# A nanobody against a bacterial DUF3291 domain-containing protein

The starting design is a nanobody that sits across a helical face and neighbouring loops of its target, a bacterial DUF3291 domain-containing protein. All structures and effects on binding described here come from computation rather than experiment.

Target: MTDYHLAELNIARFRLPMADPVNADFVNALDRVNALADGSEGFVWRLTGDAGNAMDIHAFADPNVAINMSVWRDIDALAAYTYRNPEHLAIMRRRKEWFEKMELSVVLWWVPAGHIPTVAEAIDRLERLRRTGPHAEAFTFSRPFPAPGQEAPEPVLDSCA

Starting design: QVQLQESGGGLVQPGGSLRLSCTASESKATPLSMGWYRQISGKERELVARIKVVDGDTDYSDSVKGRFTITRDNTKNTVYLQMNSLKRGDTAVYYCNAHVVRGTRSWDIWGQGTQVTVSS

Numbering is sequential along each chain, with no antibody scheme applied. The binder's CDR1 loop lies against target Tyr83 and Arg84. CDR2 covers the helical surface from Thr82 to Lys96, while CDR3 reaches target Asp76 and follows the loop around Ser142 and Pro144.

Each trial makes one swap in the template, meaning the best design so far, and is compared with it.

## CDR3 and the edge of CDR2

Q: Trial 1 swaps binder Ser106 to Gly. The serine hydrogen-bonds to the backbone of target Ser142 and rests against Pro144. What happens?

A: The swap is predicted to weaken binding greatly, and no reliable bound arrangement emerges. Glycine lacks the hydroxyl and makes the loop more flexible, either of which could be responsible.

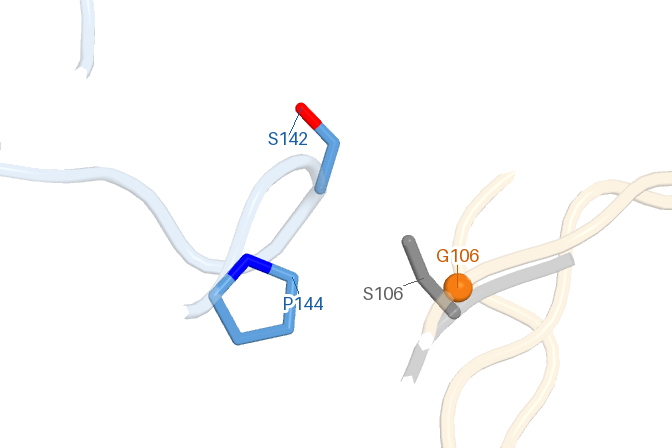
Ser106 to Gly, overlaid on the template's pose, with the old side chain gray, the new residue orange, and target Ser142 and Pro144 blue. The close-ups each come from a single predicted structure, whose polar contacts are dashed; only those that persist from model to model count as bonds in the text.

Q: Binder Asp57 forms a salt bridge with target Lys96. How does trial 2, Asp57 to Gln, fare?

A: Predicted binding is sharply reduced, and the nanobody cannot be placed with confidence. Glutamine is polar but neutral, so the lost attraction to lysine is a likely cause.

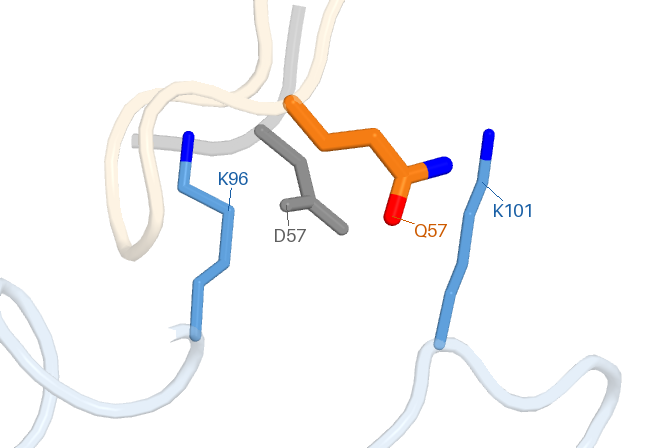
Asp57 to Gln, with target Lys96 and Lys101.

Q: Binder Val101 only grazes target Phe141 and Pro144. What comes of Val101 to Phe in trial 3?

A: It is predicted to impair binding. The variant's position on the target is uncertain, but the larger ring may crowd the interface or reshape CDR3.

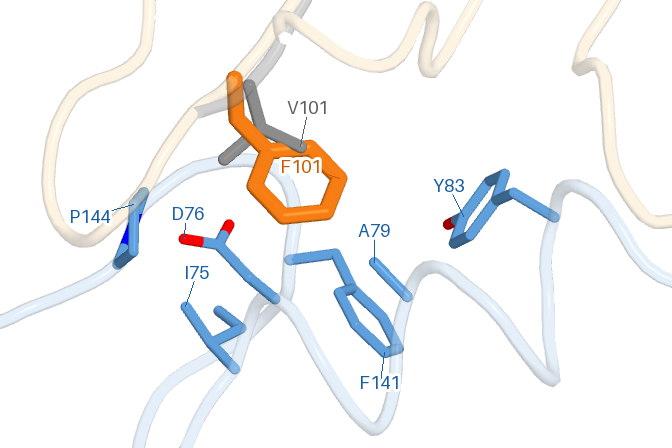
Val101 to Phe, with target residues including Tyr83, Phe141 and Pro144.

Q: Trial 4 swaps binder Asp57 to Gly, at the position paired with target Lys96. What is the effect?

A: Predicted binding is greatly reduced, with no dependable model of the complex. Glycine and glutamine differ in size and flexibility yet both lack a negative charge, which suggests that the charge matters in this template.

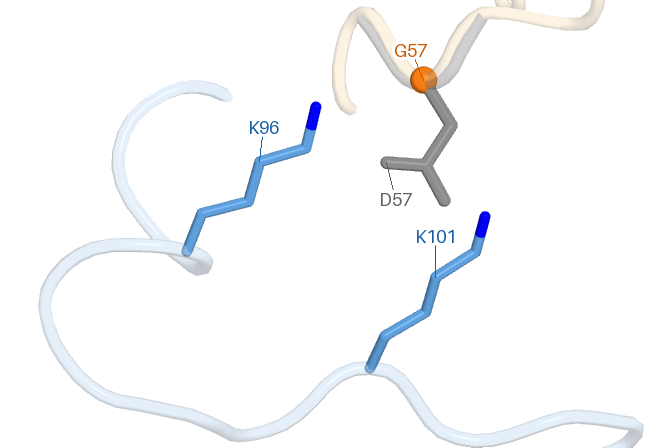
Asp57 to Gly, overlaid on the template's pose, with target Lys96 and Lys101.

Q: In trial 5, binder Ser106 to Phe replaces the serine that meets target Ser142 and Pro144. How does binding respond?

A: The swap is predicted to impair binding severely, leaving the binder's placement unresolved. Phenylalanine cannot make serine's side-chain hydrogen bond and may be too large to lie so near the target backbone.

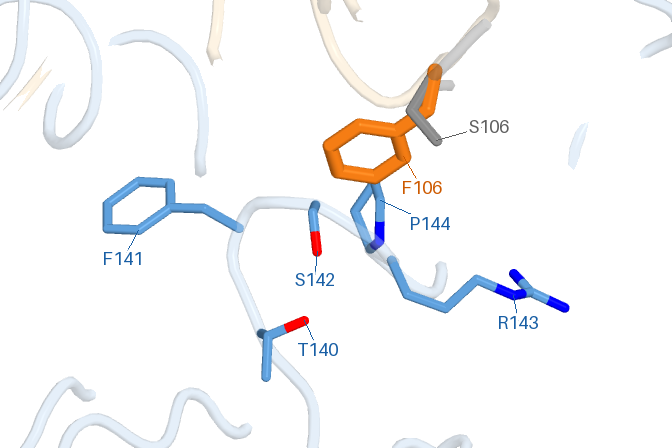
Ser106 to Phe, overlaid on the template's pose, with target residues Thr140 through Pro144.

Q: Trial 6 swaps binder Ser106 to Trp, at the same contact with target Ser142 and Pro144. What follows?

A: Predicted binding is reduced, though less than with glycine or phenylalanine, and again no trustworthy complex results. All three swaps remove the hydroxyl, pointing to a need for a small hydrogen-bonding side chain. The starting design remains the template.

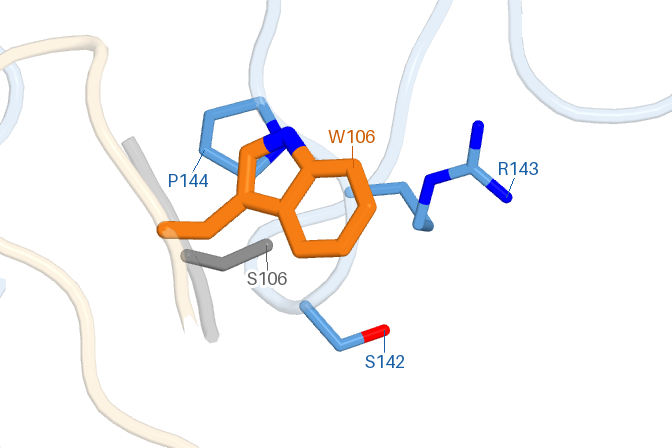
Ser106 to Trp, with target Ser142, Arg143 and Pro144.

## CDR1 and CDR2 on the helical face

Q: Binder Val54 sits against target Thr82, Tyr83, Leu89 and Met92. What does Val54 to Phe do in trial 7?

A: It is predicted to strengthen binding, and this variant becomes the template. Phe54 keeps target Thr82, Tyr83 and Met92 as partners and touches His88 in place of Leu89. A larger nonpolar side chain probably fills this largely hydrophobic patch better. Binder Arg72 also no longer lies close to target Arg93, which may ease repulsion between their positive charges.

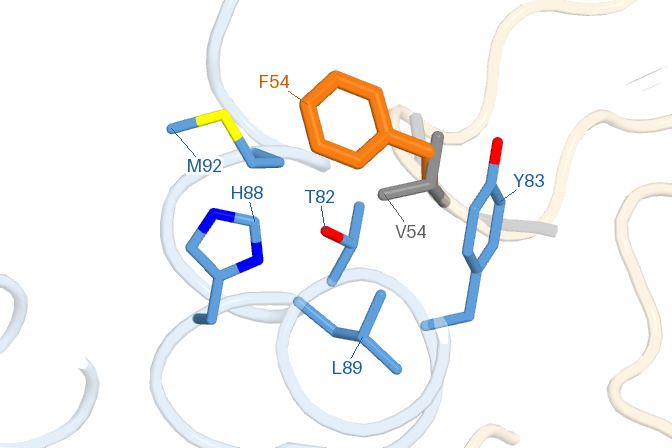
Val54 to Phe, with target Thr82, Tyr83, His88, Leu89 and Met92.

Q: The backbone of binder Lys28 hydrogen-bonds to target Arg84. How does trial 8, Lys28 to Pro, turn out?

A: Predicted binding is much reduced, and no convincing fit is found. Proline restricts backbone geometry and has no amide hydrogen, so it may distort the stretch of CDR1 facing Arg84.

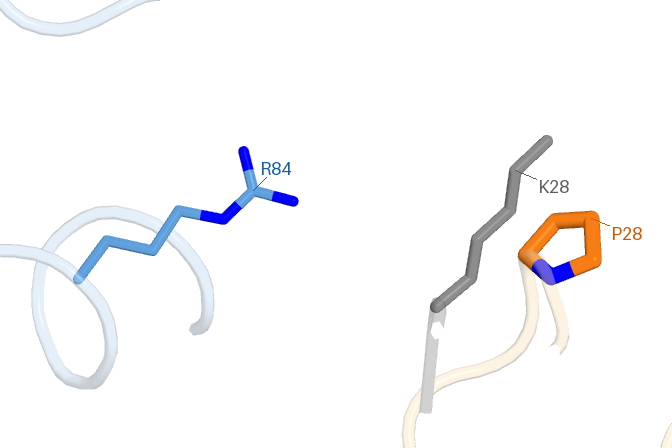
Lys28 to Pro, with target Arg84.

Q: Trial 9 swaps binder Thr30 to Tyr. In the template, the threonine touches target Ala79, Tyr83 and Arg84, and hydrogen-bonds to that arginine. What happens?

A: Predicted binding is improved, so Tyr30 joins Phe54 in the template. The tyrosine lies against target Asp76, Ala79, Ala80 and Arg84, without threonine's hydrogen bond. The small alanines plausibly leave a shallow surface that a broad ring covers well.

Changes elsewhere may contribute. Binder Arg102 gains a salt bridge to target Asp76, binder His99 regains a hydrogen bond to the target's Ser142 backbone, and binder Ser106 again meets target Pro144. Meanwhile, binder Lys28 loses its backbone bond to target Arg84, and binder Val53 loses touch with target Leu89.

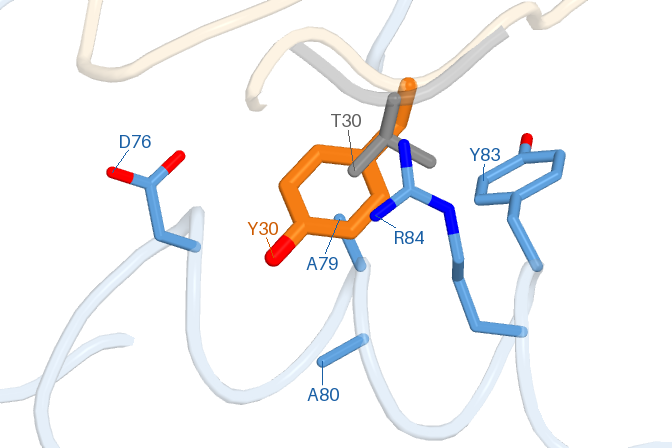
Thr30 to Tyr, with target Asp76, Ala79, Ala80, Tyr83 and Arg84.

Q: Binder Pro31 makes only glancing contact with target Tyr83 and Arg84. What is the result of Pro31 to Ala in trial 10?

A: The swap is predicted to weaken binding greatly, and the bound arrangement becomes uncertain. Such light contacts do not explain the result. Proline's rigidity may hold the neighbouring CDR1 residues in position.

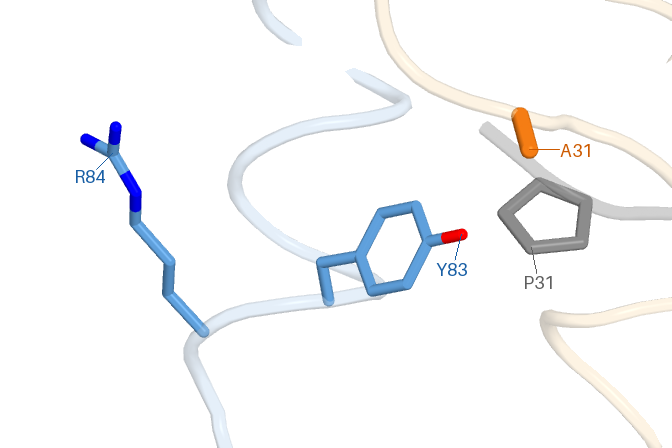
Pro31 to Ala, with target Tyr83 and Arg84.

Q: Trial 11 swaps binder Phe54 to Ser, replacing the ring that touches target Thr82, Tyr83, His88 and Met92. How does it fare?

A: Predicted binding is sharply reduced, with no reliable placement of the binder. Small, polar serine probably leaves the hydrophobic patch poorly covered.

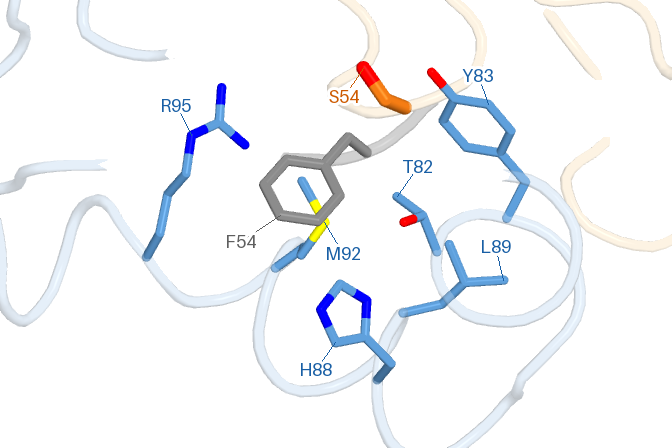
Phe54 to Ser, with target residues including Thr82, Tyr83, His88 and Met92.

Q: Binder Val53 leans on target Tyr83. What does trial 12, Val53 to Tyr, bring?

A: It is predicted to impair binding severely, and the complex cannot be modelled with confidence. The space beside target Tyr83 may accept a compact side chain but not a long aromatic one.

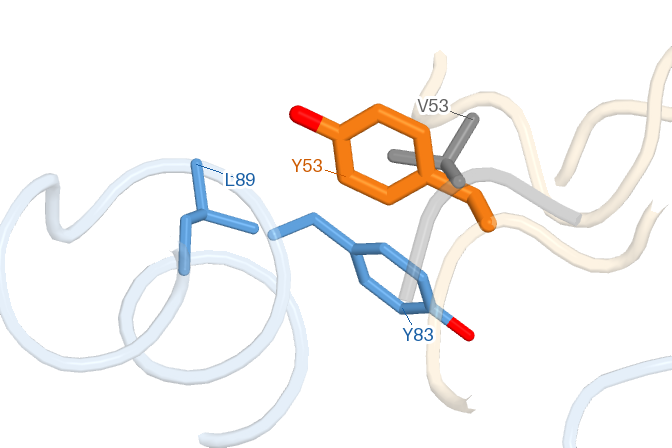
Val53 to Tyr, with target Tyr83 and Leu89.

Q: Trial 13 swaps binder Phe54 to Leu, again replacing the ring against target Thr82, Tyr83, His88 and Met92. What is the effect?

A: The swap is predicted to improve binding, and the template now carries Leu54 with Tyr30. Leucine contacts target Thr82, Tyr83 and Met92 but not His88, so added contacts do not explain the gain. It may simply match the patch's shape better, reaching farther than valine with less bulk than phenylalanine.

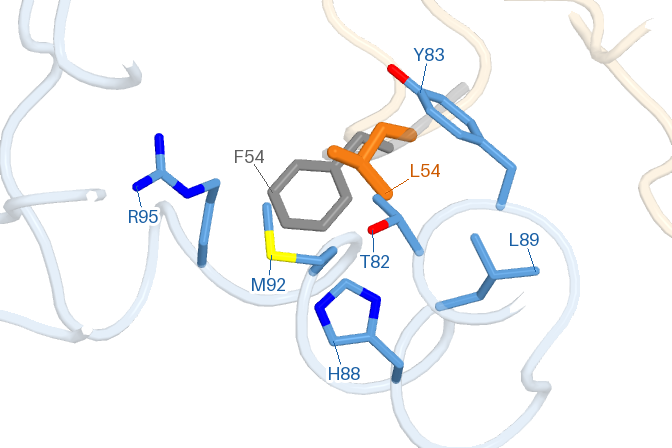
Phe54 to Leu, with target residues including Thr82, Tyr83, His88 and Met92.

## Around target Tyr83 and Arg84

Q: Binder Tyr30 now rests on target Ala79, Ala80 and Arg84. What follows from Tyr30 to Lys in trial 14?

A: Predicted binding is greatly reduced, and no credible bound position emerges. Lysine gives up the flat ring and brings a positive charge near Arg84, both probably unfavorable.

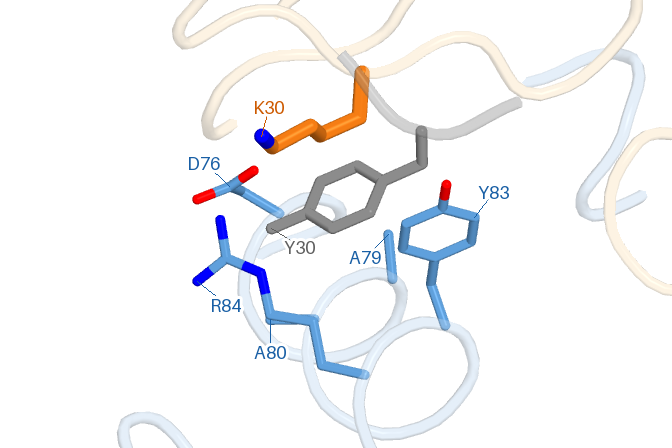
Tyr30 to Lys, with target residues including Ala79, Ala80 and Arg84.

Q: In the template, binder Ser27 hydrogen-bonds through its backbone to target Arg84. How does trial 15, Ser27 to Thr, compare?

A: Predicted binding is essentially unchanged, and the template keeps Ser27. Threonine makes the same backbone bond, which presumably depends little on an extra methyl group.

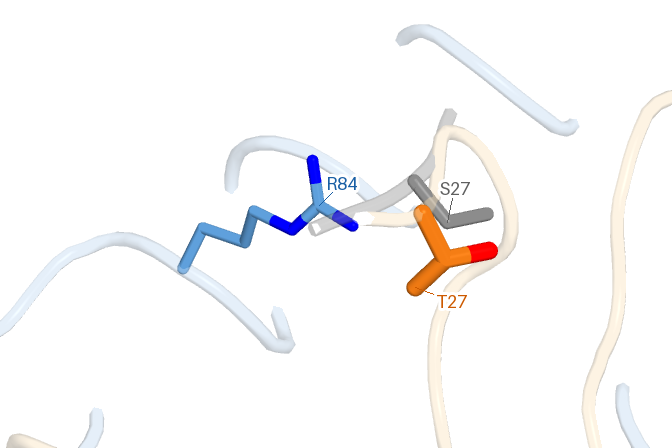
Ser27 to Thr, with target Arg84.

Q: Trial 16 swaps binder Leu54 to His, where the leucine meets target Thr82, Tyr83 and Met92. What happens?

A: Histidine is predicted to weaken binding greatly, leaving the fit on the target in doubt. Since the phenylalanine ring is accommodated here, polarity is a likelier cause than size.

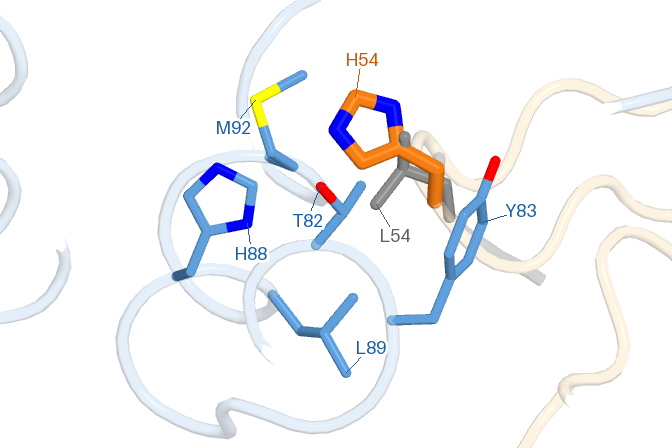
Leu54 to His, with target Thr82, Tyr83, His88, Leu89 and Met92.

Q: In trial 17, binder Tyr30 to His changes the ring lying on target Ala79, Ala80 and Arg84. How does binding respond?

A: Predicted binding is sharply reduced, so Tyr30 stays. Histidine touches the same residues and even adds a hydrogen bond to Arg84, but binder His99 loses its bond to the backbone of target Ser142. That loss, or poorer coverage by the smaller ring, may account for the result. Threonine also bonds to Arg84 and fares worse than tyrosine, suggesting that coverage matters more here than that bond.

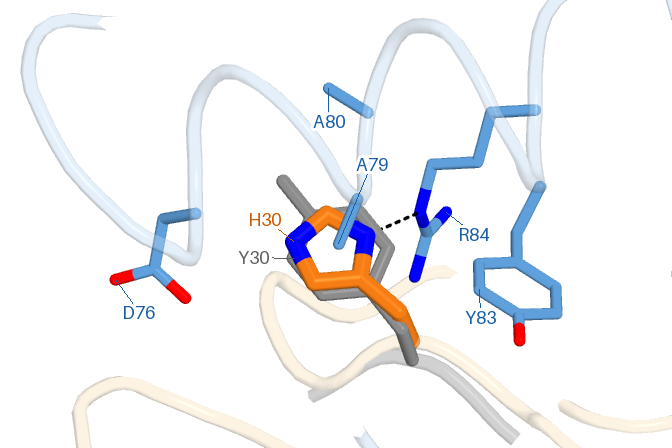
Tyr30 to His, with target residues including Ala79, Ala80 and Arg84.

## The whole interface

The best design overall comes from trial 13 and differs from the start by Thr30 to Tyr and Val54 to Leu. Its predicted binding is greatly improved over the starting design, although confidence in the modelled interface is only moderate.

Final design: QVQLQESGGGLVQPGGSLRLSCTASESKAYPLSMGWYRQISGKERELVARIKVLDGDTDYSDSVKGRFTITRDNTKNTVYLQMNSLKRGDTAVYYCNAHVVRGTRSWDIWGQGTQVTVSS

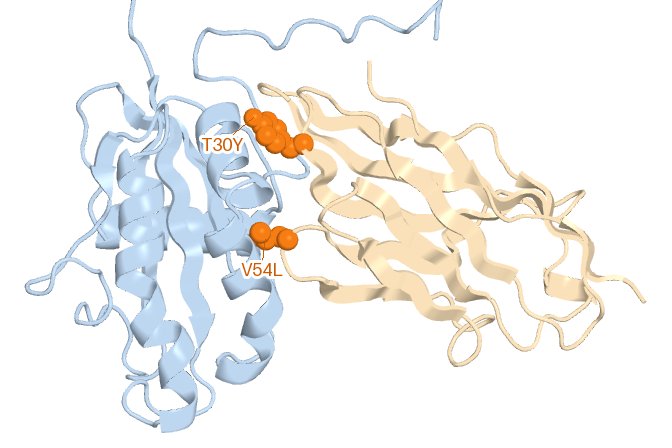
The final complex, with the target pale blue, the binder pale orange, and the side chains from Thr30 to Tyr and Val54 to Leu as orange spheres.

On the target's helical face, the predictions favor a broad aromatic side chain at binder position 30, with tyrosine covering target Ala79, Ala80 and Arg84. At position 54 they favor a nonpolar side chain against target Thr82, Tyr83 and Met92, with leucine ahead of phenylalanine and phenylalanine ahead of valine.

They also favor keeping the binder's small, hydrogen-bonding Ser106 beside target Ser142, its rigid Pro31, and its compact Val53 and Val101. Negatively charged Asp57 is preferred in the starting design, although its salt bridge to target Lys96 is not among the final contacts. Binder Leu32, Asn74, His99 and Arg102 also contact the target in the final model, but no swap tests them.

The predictions argue against polar side chains at binder position 54, lysine or histidine at 30, proline at 28, alanine at 31, glycine at 106, loss of the charge at 57, and large rings at 53, 101 or 106.